The target is a HypC/HybG/HupF family hydrogenase formation chaperone from the Patescibacteria group.

Target sequence: MCVTFPGKIISKKGMTAVVESNGRKVEIKIDAVPDVKKEDWILVYGDLALKRMSKKEAEETIKILSND

The binder is an antibody Fv, numbered sequentially along each chain.

Starting binder: VH: EVQLVQSGAEVKKPGESLKISCKGSGYNFTEQIVGWVRQMPGKGLEWMGIIIMNYNITRYSPSFQGQVTISADKSISTAYLQWSSLKASDTAMYYCARLNLDLFNIWFWGQGTLVTVSS VL: DIVMTQSPDSLAVSLGERATINCKSSQSLLFKLYNILLLAWYQQKPGQPPKLLIYWGKKLASGVPDRFSGSGSGTDFTLTISSLQAEDVAVYYCQQVFTIVGTFGQGTKVEIK

Predicted structure:
Amino acid sequence: MCVTFPGKIISKKGMTAVVESNGRKVEIKIDAVPDVKKEDWILVYGDLALKRMSKKEAEETIKILSND
Amino acid sequence: EVQLVQSGAEVKKPGESLKISCKGSGYNFTEQIVGWVRQMPGKGLEWMGIIIMNYNITRYSPSFQGQVTISADKSISTAYLQWSSLKASDTAMYYCARLNLDLFNIWFWGQGTLVTVSS
Amino acid sequence: DIVMTQSPDSLAVSLGERATINCKSSQSLLFKLYNILLLAWYQQKPGQPPKLLIYWGKKLASGVPDRFSGSGSGTDFTLTISSLQAEDVAVYYCQQVFTIVGTFGQGTKVEIK
């Protein structure tokens, strides 16, 4: 998946996390951001967490992705 | 506004090694996903692979797996494409491209590096 | 791998007339999570790197004239130039961005008739 999307951390086990995005859950790898916690927003590329996002950034990105 | 500057043209012989570079500029290097594209003379564009710098992960297209090495040095915002043993069929233009996540996953392209491999 | 097939290979169009380029993917390019078509169109002029025209199947890239438009569904995509200008002489590529290492169509050369 060459598109990025924001995900909100729901749960975390080791270097894997479940995120929610646009009403769906996706399992992703968090090796690059191992200190994320439940309710944090992250930018996802494929199945990989790239970086943390603010809630504001995430909401703006969702609006853009959904307004297609 | 973000620029990628590639190393200069190369003239090589078959069997020689080569490492070409792609240096990014600007302060917005929070995401560093860099890709390489080959364009053989008179032919179309072919993705070779990418590097996801935050994860130090490379992904290659099947045609290029084991044929080239993609690497990077994040401290100087530079990605590399490397051959251990060049072939005449490696003669091509090589573009690097950087994924800008702030602009809806749009790739920004370097100027290209012409590699000529001949006896 | 996702195979991208363009048609025609070349196209000659009179100035001011409509040019239409088709692209077909071997599988759906729909990103179901956000209902986005993961297909881009590029323009390449001699001696230059490719320039993005259209992303997500139909979104116009910044600075691209609105005579360019993209459409399509799932596996069949179209780039349209509503009124061809002299500066539009180039090779056009579709690219699937559904996989991390995307693939390009073979290109369509557009010339003035």

The site spans the target's N-terminus (M1 to P6), the stretch from S21 to V26, A32, the region from Y45 to K51, and a helix bearing I62, I64 and L65. All structures and binding changes here are computed, not measured.

Problem: Heavy-chain F104, in CDR-H3, rests against target I64. How does F104G look for binding?

Solution: Promising: predicted binding improves, and this design becomes the current lead. G104 makes a backbone hydrogen bond to target T4, although heavy-chain I52, I57 and L101 each lose a contact. Removing the ring probably lets the loop's backbone approach the target.

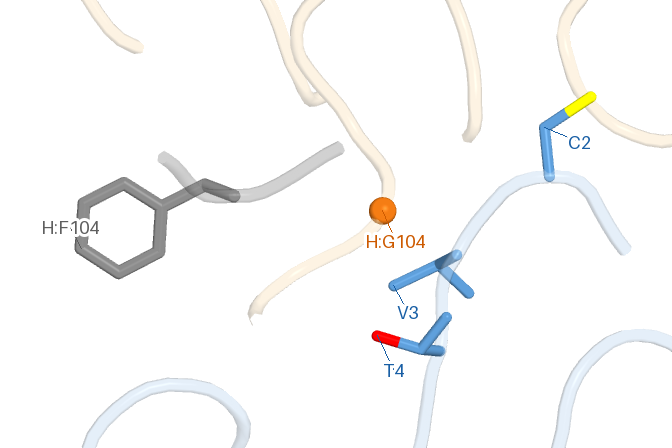
Heavy-chain F104G near target C2, V3 and T4, with the old binder laid onto the new pose (old side chain gray, new orange, target blue). Throughout, dashed lines are the polar contacts of just the one model drawn; a bond that most other predictions lack is treated as absent in the text.

Problem: Light-chain Y34, in CDR-L1, touches target F5, N22, I62 and L65 and hydrogen-bonds to S21. Would Y34V make the binder better?

Solution: Probably not; predicted binding is worse. Valine retains only L65. It seems too short to bridge the target's strands and helix, and it has no hydroxyl to offer S21.

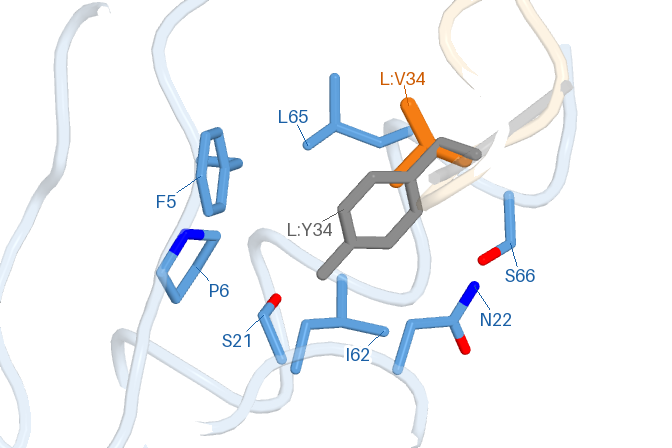
Light-chain Y34V beside target F5, S21, N22, I62 and L65.

Problem: Light-chain F98, in CDR-L3, lies against target M1, and their backbones share a hydrogen bond. If the binder carried F98I, would its binding get stronger?

Solution: No, it is expected to stay about the same. Isoleucine only grazes M1 and C2, and the hydrogen bond disappears, suggesting that neither ring nor bond is essential.

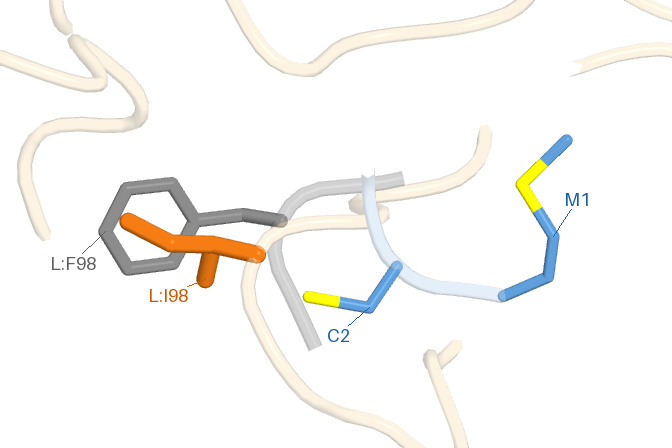
Light-chain F98I beside target M1 and C2.

Problem: Light-chain F31, in CDR-L1, covers target M1, V3 and F5. Is F31H likely to be harmful to binding?

Solution: Yes, the prediction is that it harms binding. Histidine keeps only V3. Its smaller, more polar ring is presumably a poorer match for this greasy patch.

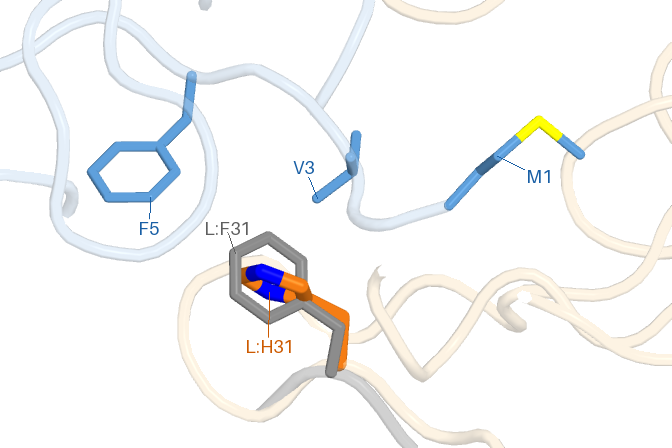
Light-chain F31H with target M1, V3 and F5.

Problem: The current lead still has light-chain F98 against target M1. Is it true that F98Y would leave binding unaffected?

Solution: Yes, predicted binding is essentially unaffected. Tyrosine stays against M1 without the backbone hydrogen bond, further suggesting a tolerant position.

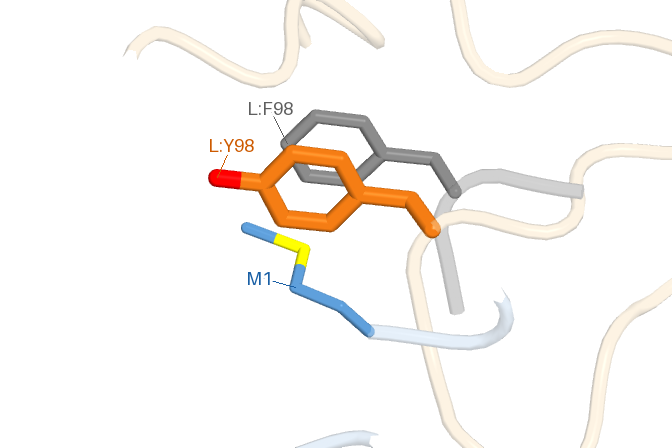
Light-chain F98Y next to target M1.

Problem: Heavy-chain I33, in CDR-H1, touches target Y45 and L50, while light-chain F31 and Y34 flank target F5. How does heavy-chain I33E with light-chain F31L and Y34S look for binding?

Solution: Poor; modelled binding deteriorates, and the binder sits differently. E33 has no stable contact, L31 touches only target V3, and S34 meets target M1. Lost hydrophobic coverage is a plausible cause, but no single mutation can be blamed.

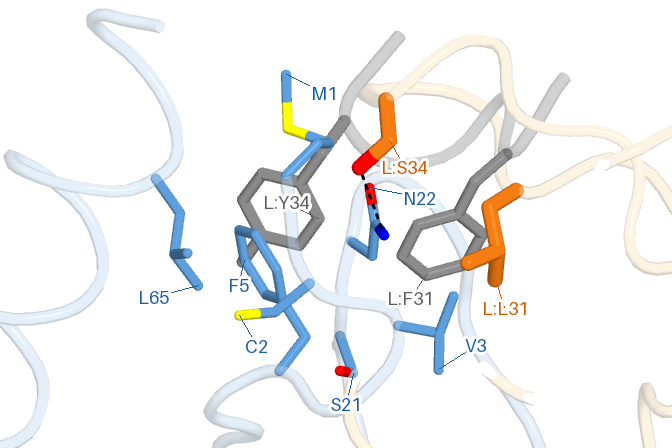
Light-chain Y34S and F31L among target M1, V3, F5, S21 and L65.

Problem: Heavy-chain D102, in CDR-H3, has no stable target contact, unlike light-chain F31 and Y34. Would heavy-chain D102M with light-chain F31G and Y34R make the binder better?

Solution: Probably not; the prediction is far worse. No reliable pose emerges, so new contacts cannot be read. Removing both rings may undo the grip around target F5, though the three effects are inseparable.

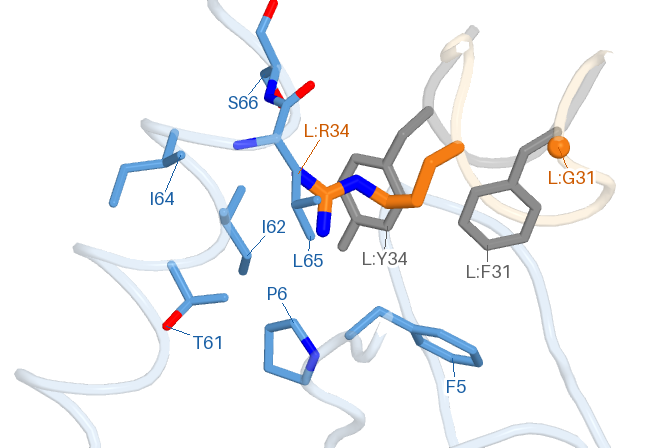
Light-chain Y34R and F31G, with the variant laid onto the earlier pose, near target F5, I62 and L65.

Problem: Heavy-chain L99, in CDR-H3, leans on target Y45. If the binder carried L99G, would its binding get stronger?

Solution: No, it is predicted to weaken instead. Glycine makes no lasting contact, and new contacts from heavy-chain E31 and I52 do not compensate. Leucine probably supplies useful bulk beside Y45 or steadies the loop.

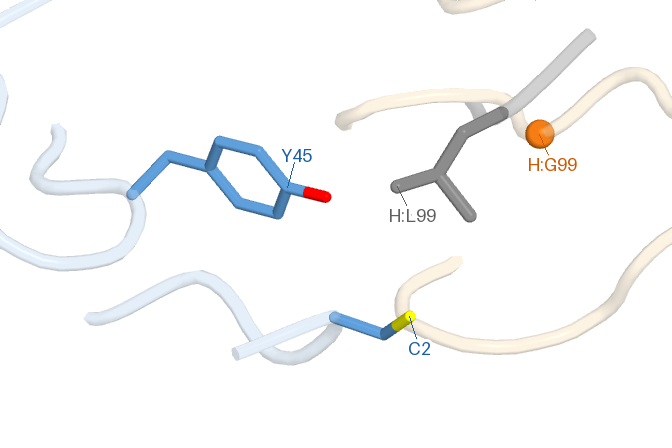
Heavy-chain L99G near target C2 and Y45.

Problem: Heavy-chain L99 meets target Y45, and light-chain V97 and F98 form backbone hydrogen bonds with target C2 and M1, respectively. Is heavy-chain L99F with light-chain V97P and F98Y likely to be harmful?

Solution: No, the combination is predicted to be neutral. F99 brushes target C2 and Y45, P97 touches target M1, and Y98 has no stable contact. Both hydrogen bonds vanish, so they may be dispensable, although opposing effects could cancel.

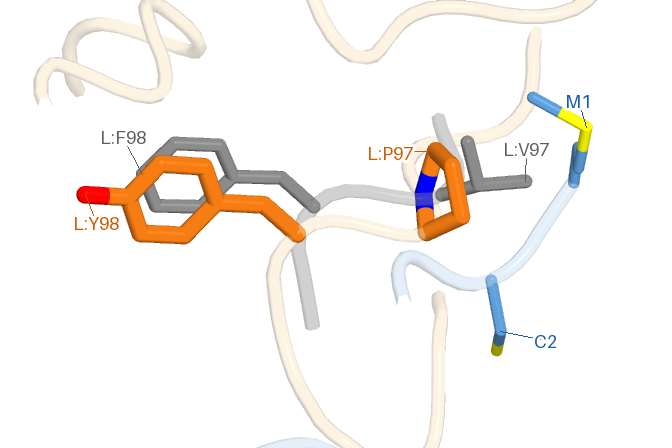
Light-chain V97P and F98Y beside target M1 and C2.

Problem: Heavy-chain Y55, in CDR-H2, touches target A32 and L50; light-chain K58 grazes target D68, and F98 meets target M1. Is it true that heavy-chain Y55R with light-chain K58S and F98L would leave binding unaffected?

Solution: Yes, computed binding hardly changes. R55 stays against A32 and hydrogen-bonds to its backbone, while S58 and L98 make no stable contact. Gains elsewhere, including a hydrogen bond from heavy-chain N105 to target T4, may offset the losses.

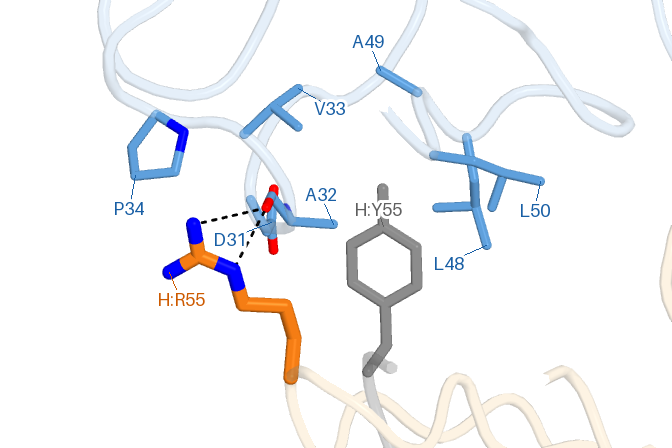
Heavy-chain Y55R near target D31, A32 and L50.

Problem: Heavy-chain I52 touches target L50, heavy-chain L101 makes a backbone hydrogen bond to target T4, and light-chain Y34 spans target strands and helix. How does heavy-chain I52H and L101V with light-chain Y34Q look for binding?

Solution: Very poor; predicted binding deteriorates sharply. H52 and V101 only skim the target. Q34 keeps target F5 and hydrogen-bonds to N22 and S66, but loses S21, I62 and L65. The new polar contacts apparently cannot repay the combined losses.

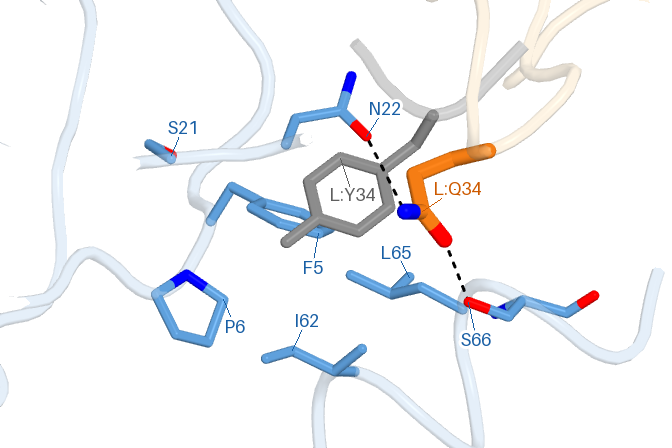
Light-chain Y34Q among target F5, S21, N22, L65 and S66.

Problem: Light-chain L33, in CDR-L1, touches target F5, S21, N22 and R24, with a backbone hydrogen bond to N22. Would L33M make the binder better?

Solution: Probably, yes. Predicted binding improves, making this the current lead. Methionine keeps F5, S21, R24 and the hydrogen bond, so local contacts do not explain the gain. Its flexibility may ease the overall fit, as heavy-chain E31, I52 and N54 gain contacts.

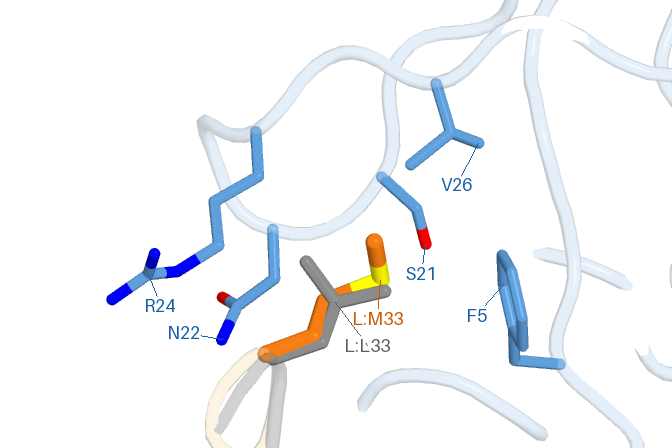
Light-chain L33M with target F5, S21, N22 and R24.

Problem: Heavy-chain D102 and L103 lack stable target contacts, while light-chain M33 lies against target F5, S21 and R24. If the binder carried heavy-chain D102L and L103F with light-chain M33F, would its binding get stronger?

Solution: Yes, it is predicted to get stronger, and all three mutations enter the current lead. L102 still has no stable contact, but F103 reaches target I64. F33 trades target F5 for K25 and V26, keeping S21, R24 and the bond to N22. Heavy-chain Y55 also gains a hydrogen bond to target L50's backbone. The two new rings may bury more surface, but the credit belongs to the set.

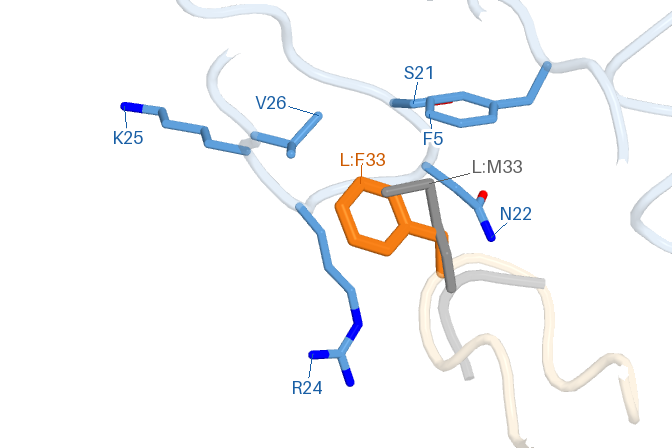
Light-chain M33F near target S21, N22, R24, K25 and V26.

Problem: Light-chain I100, in CDR-L3, rests on target Y45. Is I100E likely to be harmful to binding?

Solution: No, the prediction is neutral. Glutamate touches target C2 and Y45 and gains a backbone hydrogen bond to Y45, but sits near the negatively charged target D47. Repulsion may cancel the benefit.

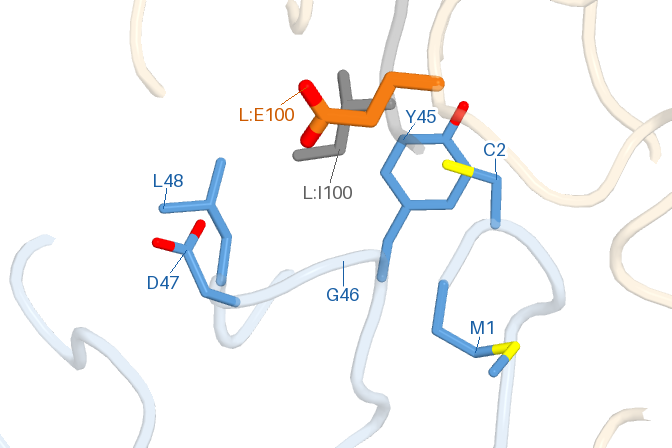
Light-chain I100E beside target C2, Y45 and D47.

Problem: Heavy-chain Y55 now touches target A32 and L50 and hydrogen-bonds to L50's backbone. Is it true that Y55S would leave binding unaffected?

Solution: Yes, modelled binding is essentially unaffected. Serine keeps only A32, while heavy-chain I33, I52 and L101 pick up target L50, L48 and L43, respectively, perhaps compensating.

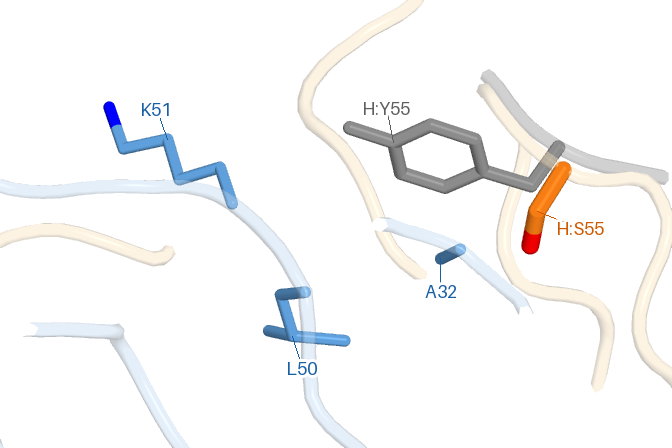
Heavy-chain Y55S near target A32, L50 and K51.

The best design carries heavy-chain D102L, L103F and F104G and light-chain L33F. Its predicted binding is far better than the starting binder's, with moderate confidence in the interface.

Final binder: VH: EVQLVQSGAEVKKPGESLKISCKGSGYNFTEQIVGWVRQMPGKGLEWMGIIIMNYNITRYSPSFQGQVTISADKSISTAYLQWSSLKASDTAMYYCARLNLLFGNIWFWGQGTLVTVSS VL: DIVMTQSPDSLAVSLGERATINCKSSQSLLFKFYNILLLAWYQQKPGQPPKLLIYWGKKLASGVPDRFSGSGSGTDFTLTISSLQAEDVAVYYCQQVFTIVGTFGQGTKVEIK

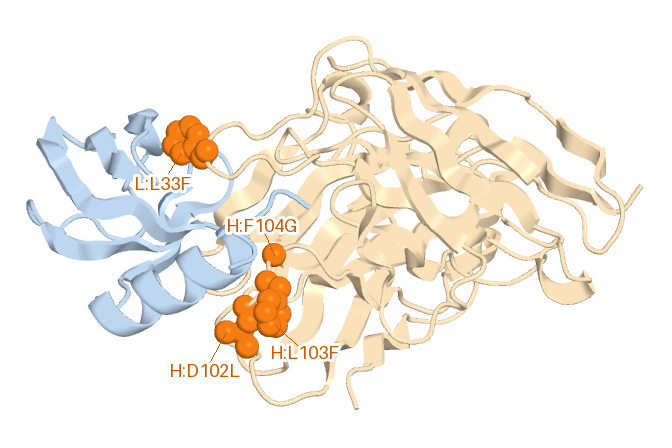
The final complex, target pale blue and binder pale orange, with side chains that differ from the start as orange spheres.

The predictions favor a hydrophobic CDR-L1 grip: phenylalanine at light-chain 31 over target V3 and F5, and tyrosine at 34 bridging target S21 and the helix. At light-chain 33 they favor methionine over leucine, or phenylalanine along target R24 to V26 when accompanied by heavy-chain L102 and F103, the latter reaching target I64. In CDR-H3 they also favor glycine at 104 and a hydrophobic side chain at 99, near target Y45. Light-chain 98 and 100 and heavy-chain 55 tolerate the changes tried, without predicted gain. The predictions argue against stripping heavy-chain 99 to glycine, and against smaller or more polar replacements at light-chain 31 and 34.